User: What is the target?

Model: It is a sigma24 family protein from Leucobacter aridicollis, possibly a single domain of it. Sigma factors direct bacterial RNA polymerase to promoters.

User: Here is its sequence: MVLVPRAADGDEDALRALIVQHAPTMRALARRLMATDCEVDRVVRQAFMIVLTSLDGGEDDARGLKMKLLQHTCRESLARNSYLDVLKRREDGYRYNECS

And the starting minibinder: NNFAELFLDDAMEALLFVLADMLREGIKAGDIEKIEKVYRIFKMVEDFLEAIEDDDDDDDDDDDEKKKKRKKYKSMLRQIMRAYKKVAQ

Predicted complex (target, then binder):
């Protein structure tokens, strides 16, 4: 709990350490989900911003943090994946088909 | 039981990577049906992880409620694994 409680209190060294610790795994996951490498860094940064800024919401333990980071990495990657735009267009047509 | 809890984090991480690999393979092959099925499994996993997180906010649960939550989580995992096996065929 050395890093997570410190990071929840806004300790910049703890925040940086958590980023260094988890970024390689998050990048590996995002590379599988993103169409381009340039979006991988964007997704990983967004996932860190979302998760690390929410640490003040409670006493999170270190075991849950990794899974939350990976969860948000997937969420941000899938939201920005251009190959999934075809599925999003299908869902929109299915949901509001005016010809029916 | 404590080993099972430690395995859950590793198992979920591995599952996410397997699903990501399957999605990437579907995209490379242009297999829209596979992409859609894998995408839905990602959504089921996300729903499961959010359900676990939401239920942790209720510390006043008695033993009966804890038993219902564990049965709920086992059912969600079983549905995820069933869907995964169908796509892996």
């Amino acid at each position: 709990m050395v890093l997570v409680p410190r990071a929840a209190d806004g300790d910049e060294d703890a925040l940086r350490a958590l980023i260094v610790q988890h970024a390689p795994t998050m990048r590996a996951l995002a590379r599988r989900l993103m169409a381009t490498d340039c979006e991988v860094d964007r997704v990983v940064r967004q996932a860190f911003m979302i998760v690390l800024t929410s640490l003040d919401g409670g006493e999170d333990d270190a075991r849950g943090l990794k899974m939350k980071l990976l969860q948000h990495t997937c969420r941000e990657s899938l939201a920005r994946n251009s190959y999934l735009d075809v599925l999003k267009r299908r869902e929109d047509g299915y949901r509001y088909n005016e010809c029916s | 039981n404590n080993f099972a809890e430690l395995f859950l984090d590793d198992a979920m991480e591995a599952l996410l990577f397997v699903l990501a690999d399957m999605l990437r393979e579907g995209i490379k092959a242009g297999d829209i049906e596979k992409i859609e099925k894998v995408y839905r499994i990602f959504k089921m996993v996300e729903d499961f992880l959010e359900a676990i997180e939401d239920d942790d906010d209720d510390d006043d649960d008695d033993d009966d409620e804890k038993k219902k939550k564990r049965k709920k989580y086992k059912s969600m995992l079983r549905q995820i694994m069933r869907a995964y096996k169908k796509v892996a065929q």

What is the site like?

Model: It is mostly helical, with hydrophobic residues such as Leu29, Leu33, Met67 and Leu78 among basic ones, including Arg32, Lys66, Lys68 and Arg75. The binder meets it with its second and third helices. All structures and outcomes here are computed predictions, not laboratory measurements.

User: What does F17H/E50A do to the starting binder?

Model: Computed binding goes down sharply, and the model cannot place the variant reliably. In the starting design, binder Phe17 lies against target Thr25, Ala28, Leu29 and Arg32, while Glu50 forms a salt bridge with target Arg75. Histidine is smaller and more polar, and alanine has no charge, so either mutation could be responsible.

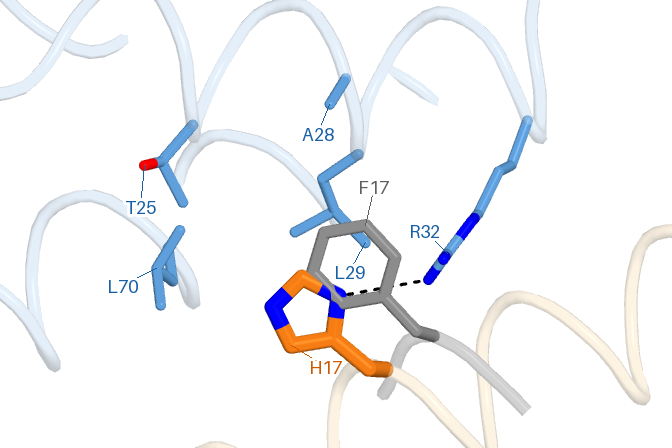
F17H near target Thr25, Ala28, Leu29, Arg32 and Leu70, with the old side chain gray, the new one orange and target residues blue. In every panel, a dashed line is a polar contact in that particular model; the text goes by what most predictions agree on, which may be fewer bonds.

User: And F17Y/I27V?

Model: It scores far below the start, with no dependable pose. Tyrosine adds a hydroxyl that may not fit the patch around target Leu29, while valine shortens binder Ile27, which touches target Tyr83. Their effects cannot be separated.

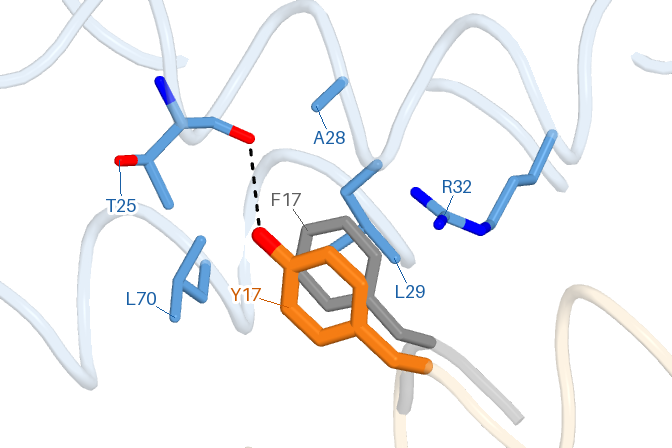
F17Y beside target Thr25, Ala28, Leu29, Arg32 and Leu70.

User: What about F17L alone?

Model: The modelled interface deteriorates greatly. Leucine still reaches target Leu29 and Arg32, but not Thr25 or Ala28. Binder Asp21 gains packing against Arg32, while Leu16 loses target Cys74. Hydrophobicity alone seems insufficient without the ring's breadth.

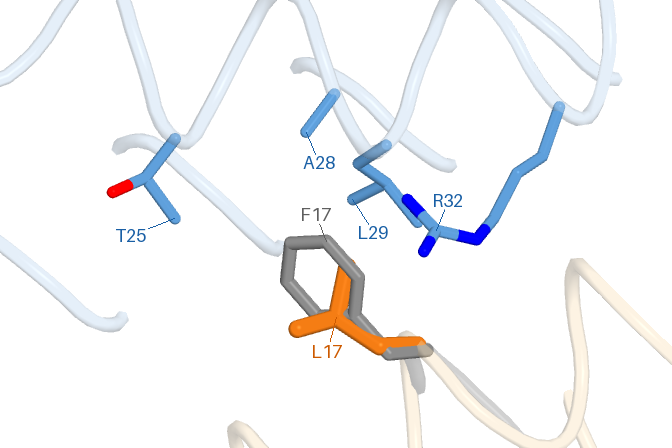
F17L with target Thr25, Ala28, Leu29 and Arg32.

User: How does L16I/L49W fare?

Model: It scores about level with the start, which remains the current lead. Binder position 16 trades target Leu70 and Cys74 for Leu29, and Trp49 touches Met67 and Gln71 as leucine does. Binder Leu6 and Asp21 also gain packing on target Arg63 and Arg32, respectively. These hydrophobic swaps seem tolerated together.

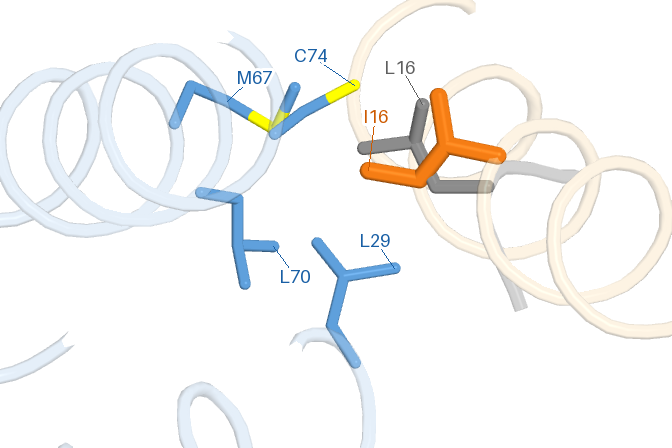
L16I among target Leu29, Met67, Leu70 and Cys74.

User: What happens with E46P/E50D?

Model: The variant is far less likely to bind, by the model, and its placement is uncertain. Both original glutamates pair with target Arg75. Proline removes one charge and tends to disrupt helices, while aspartate shortens the other's reach. Either could contribute.

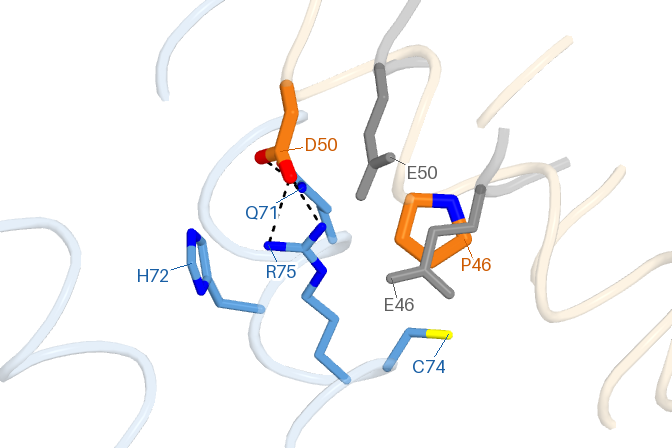
E46P/E50D near target Gln71, His72, Cys74 and Arg75.

User: And F17D?

Model: Computed binding drops steeply, leaving no trustworthy pose. Aspartate might in principle pair with target Arg32, but it probably cannot replace the ring's nonpolar cover over Ala28 and Leu29.

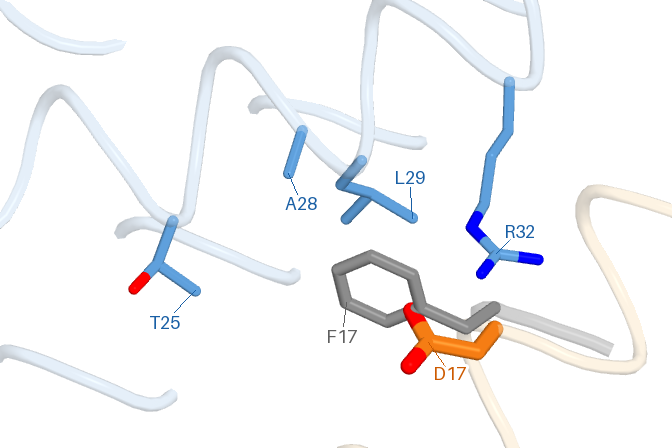
F17D facing target Thr25, Ala28, Leu29 and Arg32.

User: What comes of M12Y/E13D?

Model: It scores below the current lead. Tyr12 keeps methionine's contact with target Met67, adds Leu70 and hydrogen-bonds to the Gln71 backbone. Asp13 keeps the salt bridge to target Lys66 but loses Leu70. Binder Leu8 also gains Met67, and Asp9 pairs with target Arg63. These mostly added contacts do not explain the decline.

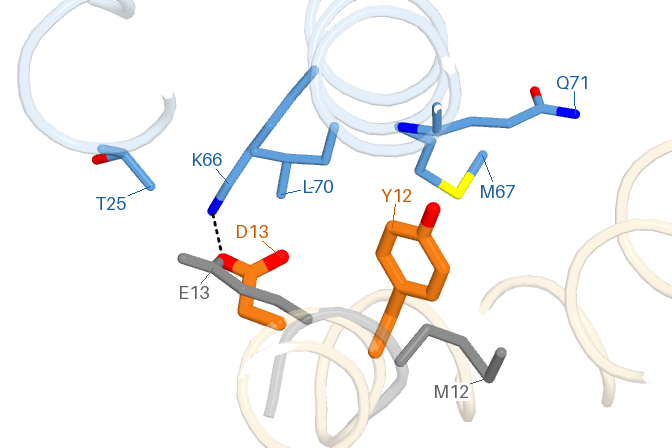
M12Y/E13D with target Thr25, Lys66, Met67, Leu70 and Gln71.

User: How about D9E/F17T?

Model: The modelled interface deteriorates severely, with no reliable arrangement. Binder Asp9, in a loop, only grazes target Arg63 and Met67. Replacing the well-packed Phe17 with small, polar threonine is the likelier cause, though it is not isolated here.

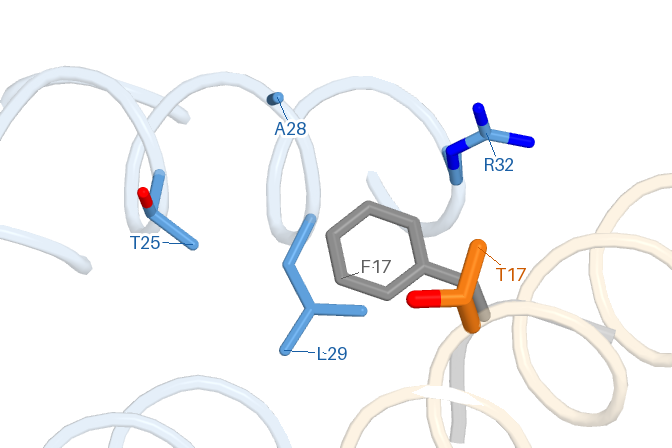
F17T alongside target Thr25, Ala28, Leu29 and Arg32.

User: What does E53F do?

Model: The modelled interface improves, and this variant becomes the current lead. Glu53 forms a salt bridge with target Lys68, whereas Phe53 rests against Met67, Lys68 and Gln71. Binder Glu5 also gains a salt bridge to target Arg63. Lysine and glutamine have nonpolar stems, and covering them along with methionine plausibly outweighs the lost charge pair.

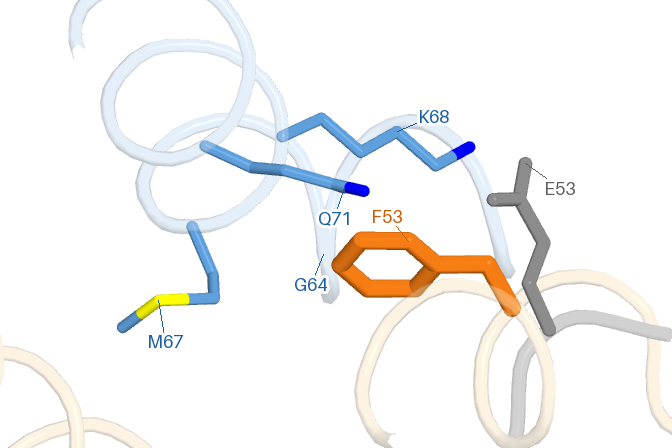
E53F near target Gly64, Met67, Lys68 and Gln71.

User: With that carried forward, what about F17A/I35E?

Model: It scores far below the current lead and cannot be positioned with confidence. Alanine removes the ring over target Leu29, and glutamate puts a charge where binder Ile35 touches target Tyr83. Both plausibly cost hydrophobic packing.

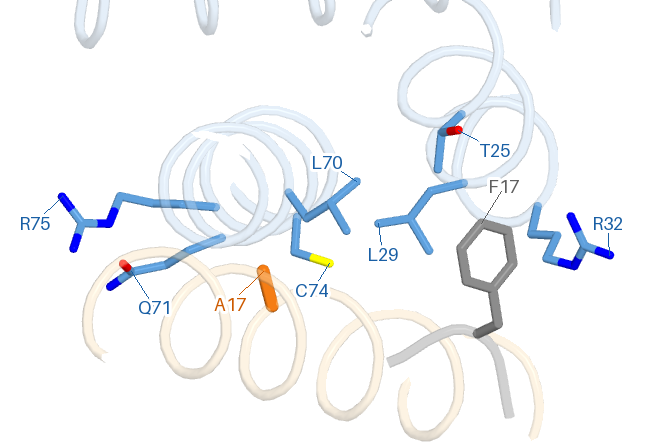
F17A, overlaid on the earlier design's pose, with target Thr25, Leu29, Arg32, Leu70, Gln71, Cys74 and Arg75.

User: And L16M/A20N?

Model: By the model, this one is much less likely to bind, and no convincing pose emerges. Binder Leu16 touches target Leu70 and Cys74, and Ala20 sits against Arg32 and Leu33. Methionine stays hydrophobic, so the larger, polar asparagine may be the greater problem, but the pair cannot establish that.

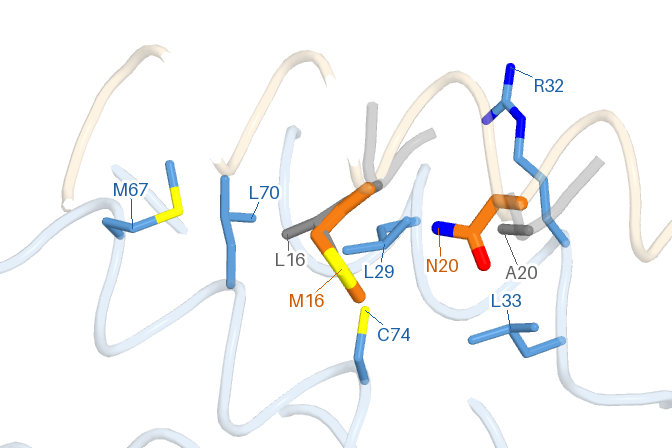
L16M/A20N, overlaid on the earlier design's pose, with target Leu29, Arg32, Leu33, Met67, Leu70 and Cys74.

User: What about A20M by itself?

Model: Computed binding goes down a long way. The binder adopts another pose, in which Met20 has no consistent target contact. Alanine's place against target Arg32 and Leu33 probably leaves little room, which would also fit the asparagine result.

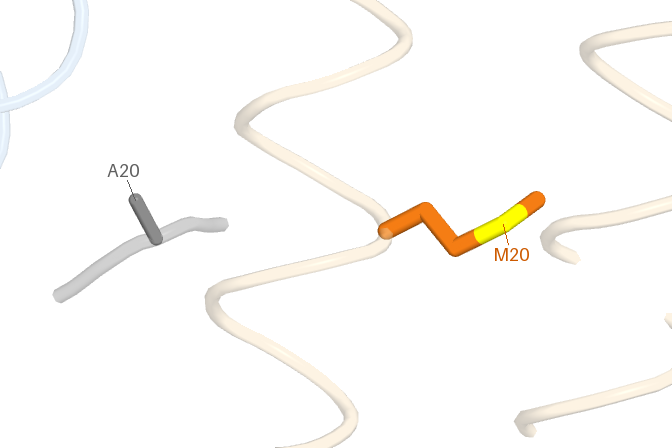
A20M, with the earlier binder overlaid on the variant's pose and no target residue near enough to draw.

User: How does F17N/I35V compare?

Model: It scores well below the current lead. Asn17 hydrogen-bonds to and touches target Arg32, but gives up Thr25, Ala28 and Leu29. Binder position 35 shifts from target Tyr83 to Leu87, and Leu16 loses Cys74. A hydrogen bond seems a poor substitute for the ring, although valine may contribute too.

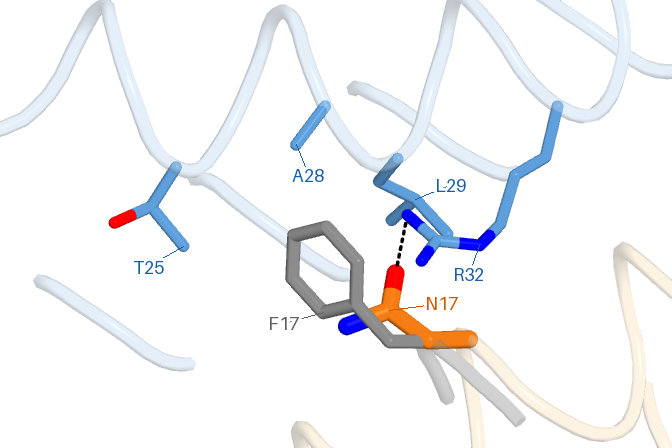
F17N next to target Thr25, Ala28, Leu29 and Arg32.

User: What is the result of E46D/D56E?

Model: Computed binding goes up, making this the current lead. Asp46 retains the salt bridge to target Arg75 and adds a backbone-mediated hydrogen bond with Gln71. Binder Glu50 also gains a hydrogen bond to Gln71, and Phe42 reaches target Leu33. Asp56 has no lasting contact, while Glu56 approaches the like-charged target Asp60, which is normally unfavorable. The shorter acid at 46 may let the helix sit closer, but neither mutation is tested alone.

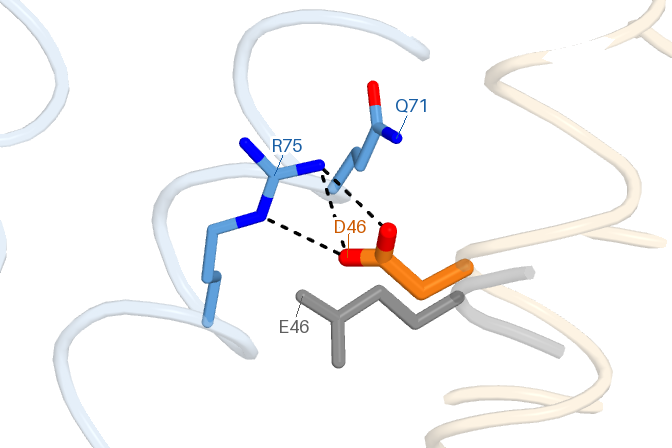
E46D with target Gln71 and Arg75.

User: Starting from there, what does I32E do?

Model: The modelled interface deteriorates drastically. Binder Ile32 only brushes target Arg90, and Glu32 finds no stable partner as the pose changes. So small a contact hardly explains this; the isoleucine might support the binder's own fold.

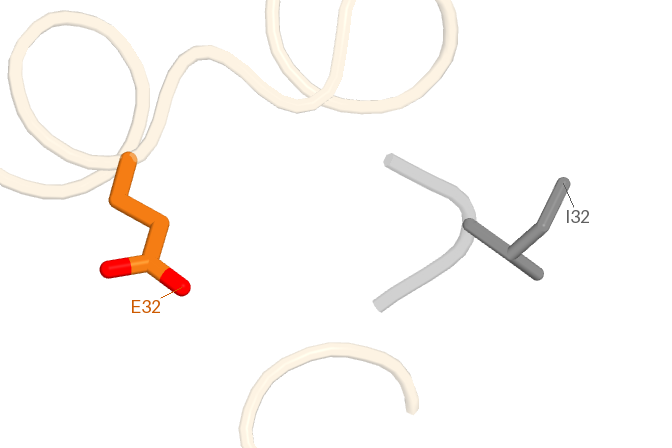
I32E, with the earlier binder overlaid on the variant's pose and no target residue within drawing range.

User: And F42V/D46S?

Model: The model rates it far less likely to bind. Val42 touches target Leu33, Cys74 and Leu78 as phenylalanine does, though with less bulk. Ser46 hydrogen-bonds to target Gln71 but loses the Arg75 salt bridge. Binder Glu50 loses its Gln71 hydrogen bond, while Asp9 gains contact with target Met67. Thinner packing and the missing charge could both matter.

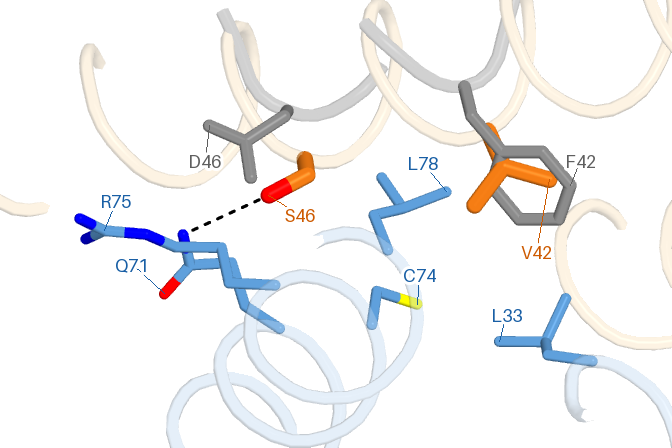
F42V/D46S among target Leu33, Gln71, Cys74, Arg75 and Leu78.

User: Which design is best overall?

Model: The one carrying E46D/E53F/D56E. It scores far above the start, with a confidently predicted interface.

Its sequence is: NNFAELFLDDAMEALLFVLADMLREGIKAGDIEKIEKVYRIFKMVDDFLEAIFDDEDDDDDDDDEKKKKRKKYKSMLRQIMRAYKKVAQ

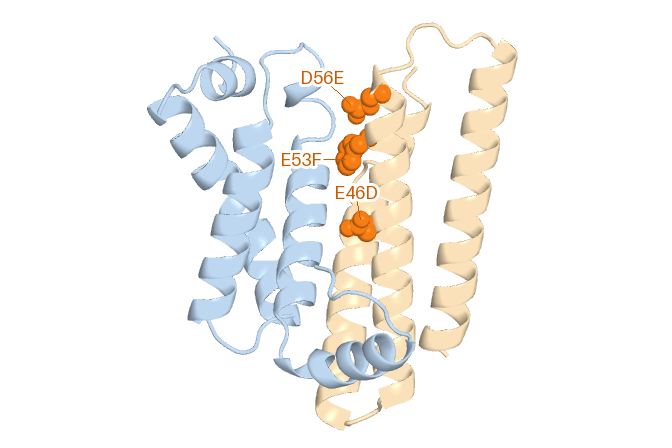
The final complex, with the target pale blue, the binder pale orange and side chains that differ from the start as orange spheres.

User: What does this target want from a binder?

Model: The predictions favor broad hydrophobic packing flanked by acids. On the binder's second helix, they favor phenylalanine at 17 over target Thr25, Ala28, Leu29 and Arg32; every variant replacing it scores far lower, even leucine alone. Small Ala20 suits the space by target Arg32 and Leu33, while Glu13 and Asp21 pair with target Lys66 and Arg32.

On the third helix, the preferred design sets Tyr39 and Phe42 against the patch around target Leu78, Asp46 and Glu50 against Arg75 and Gln71, and Leu49 and Phe53 over Met67. Binder positions 16 and 49 appear to accept some hydrophobic variation.

The predictions argue against replacing Phe17, enlarging Ala20 or putting glutamate at binder position 32. Shrinking Phe42 and removing the acids facing target Arg75 also look risky, though that evidence comes only from paired mutations.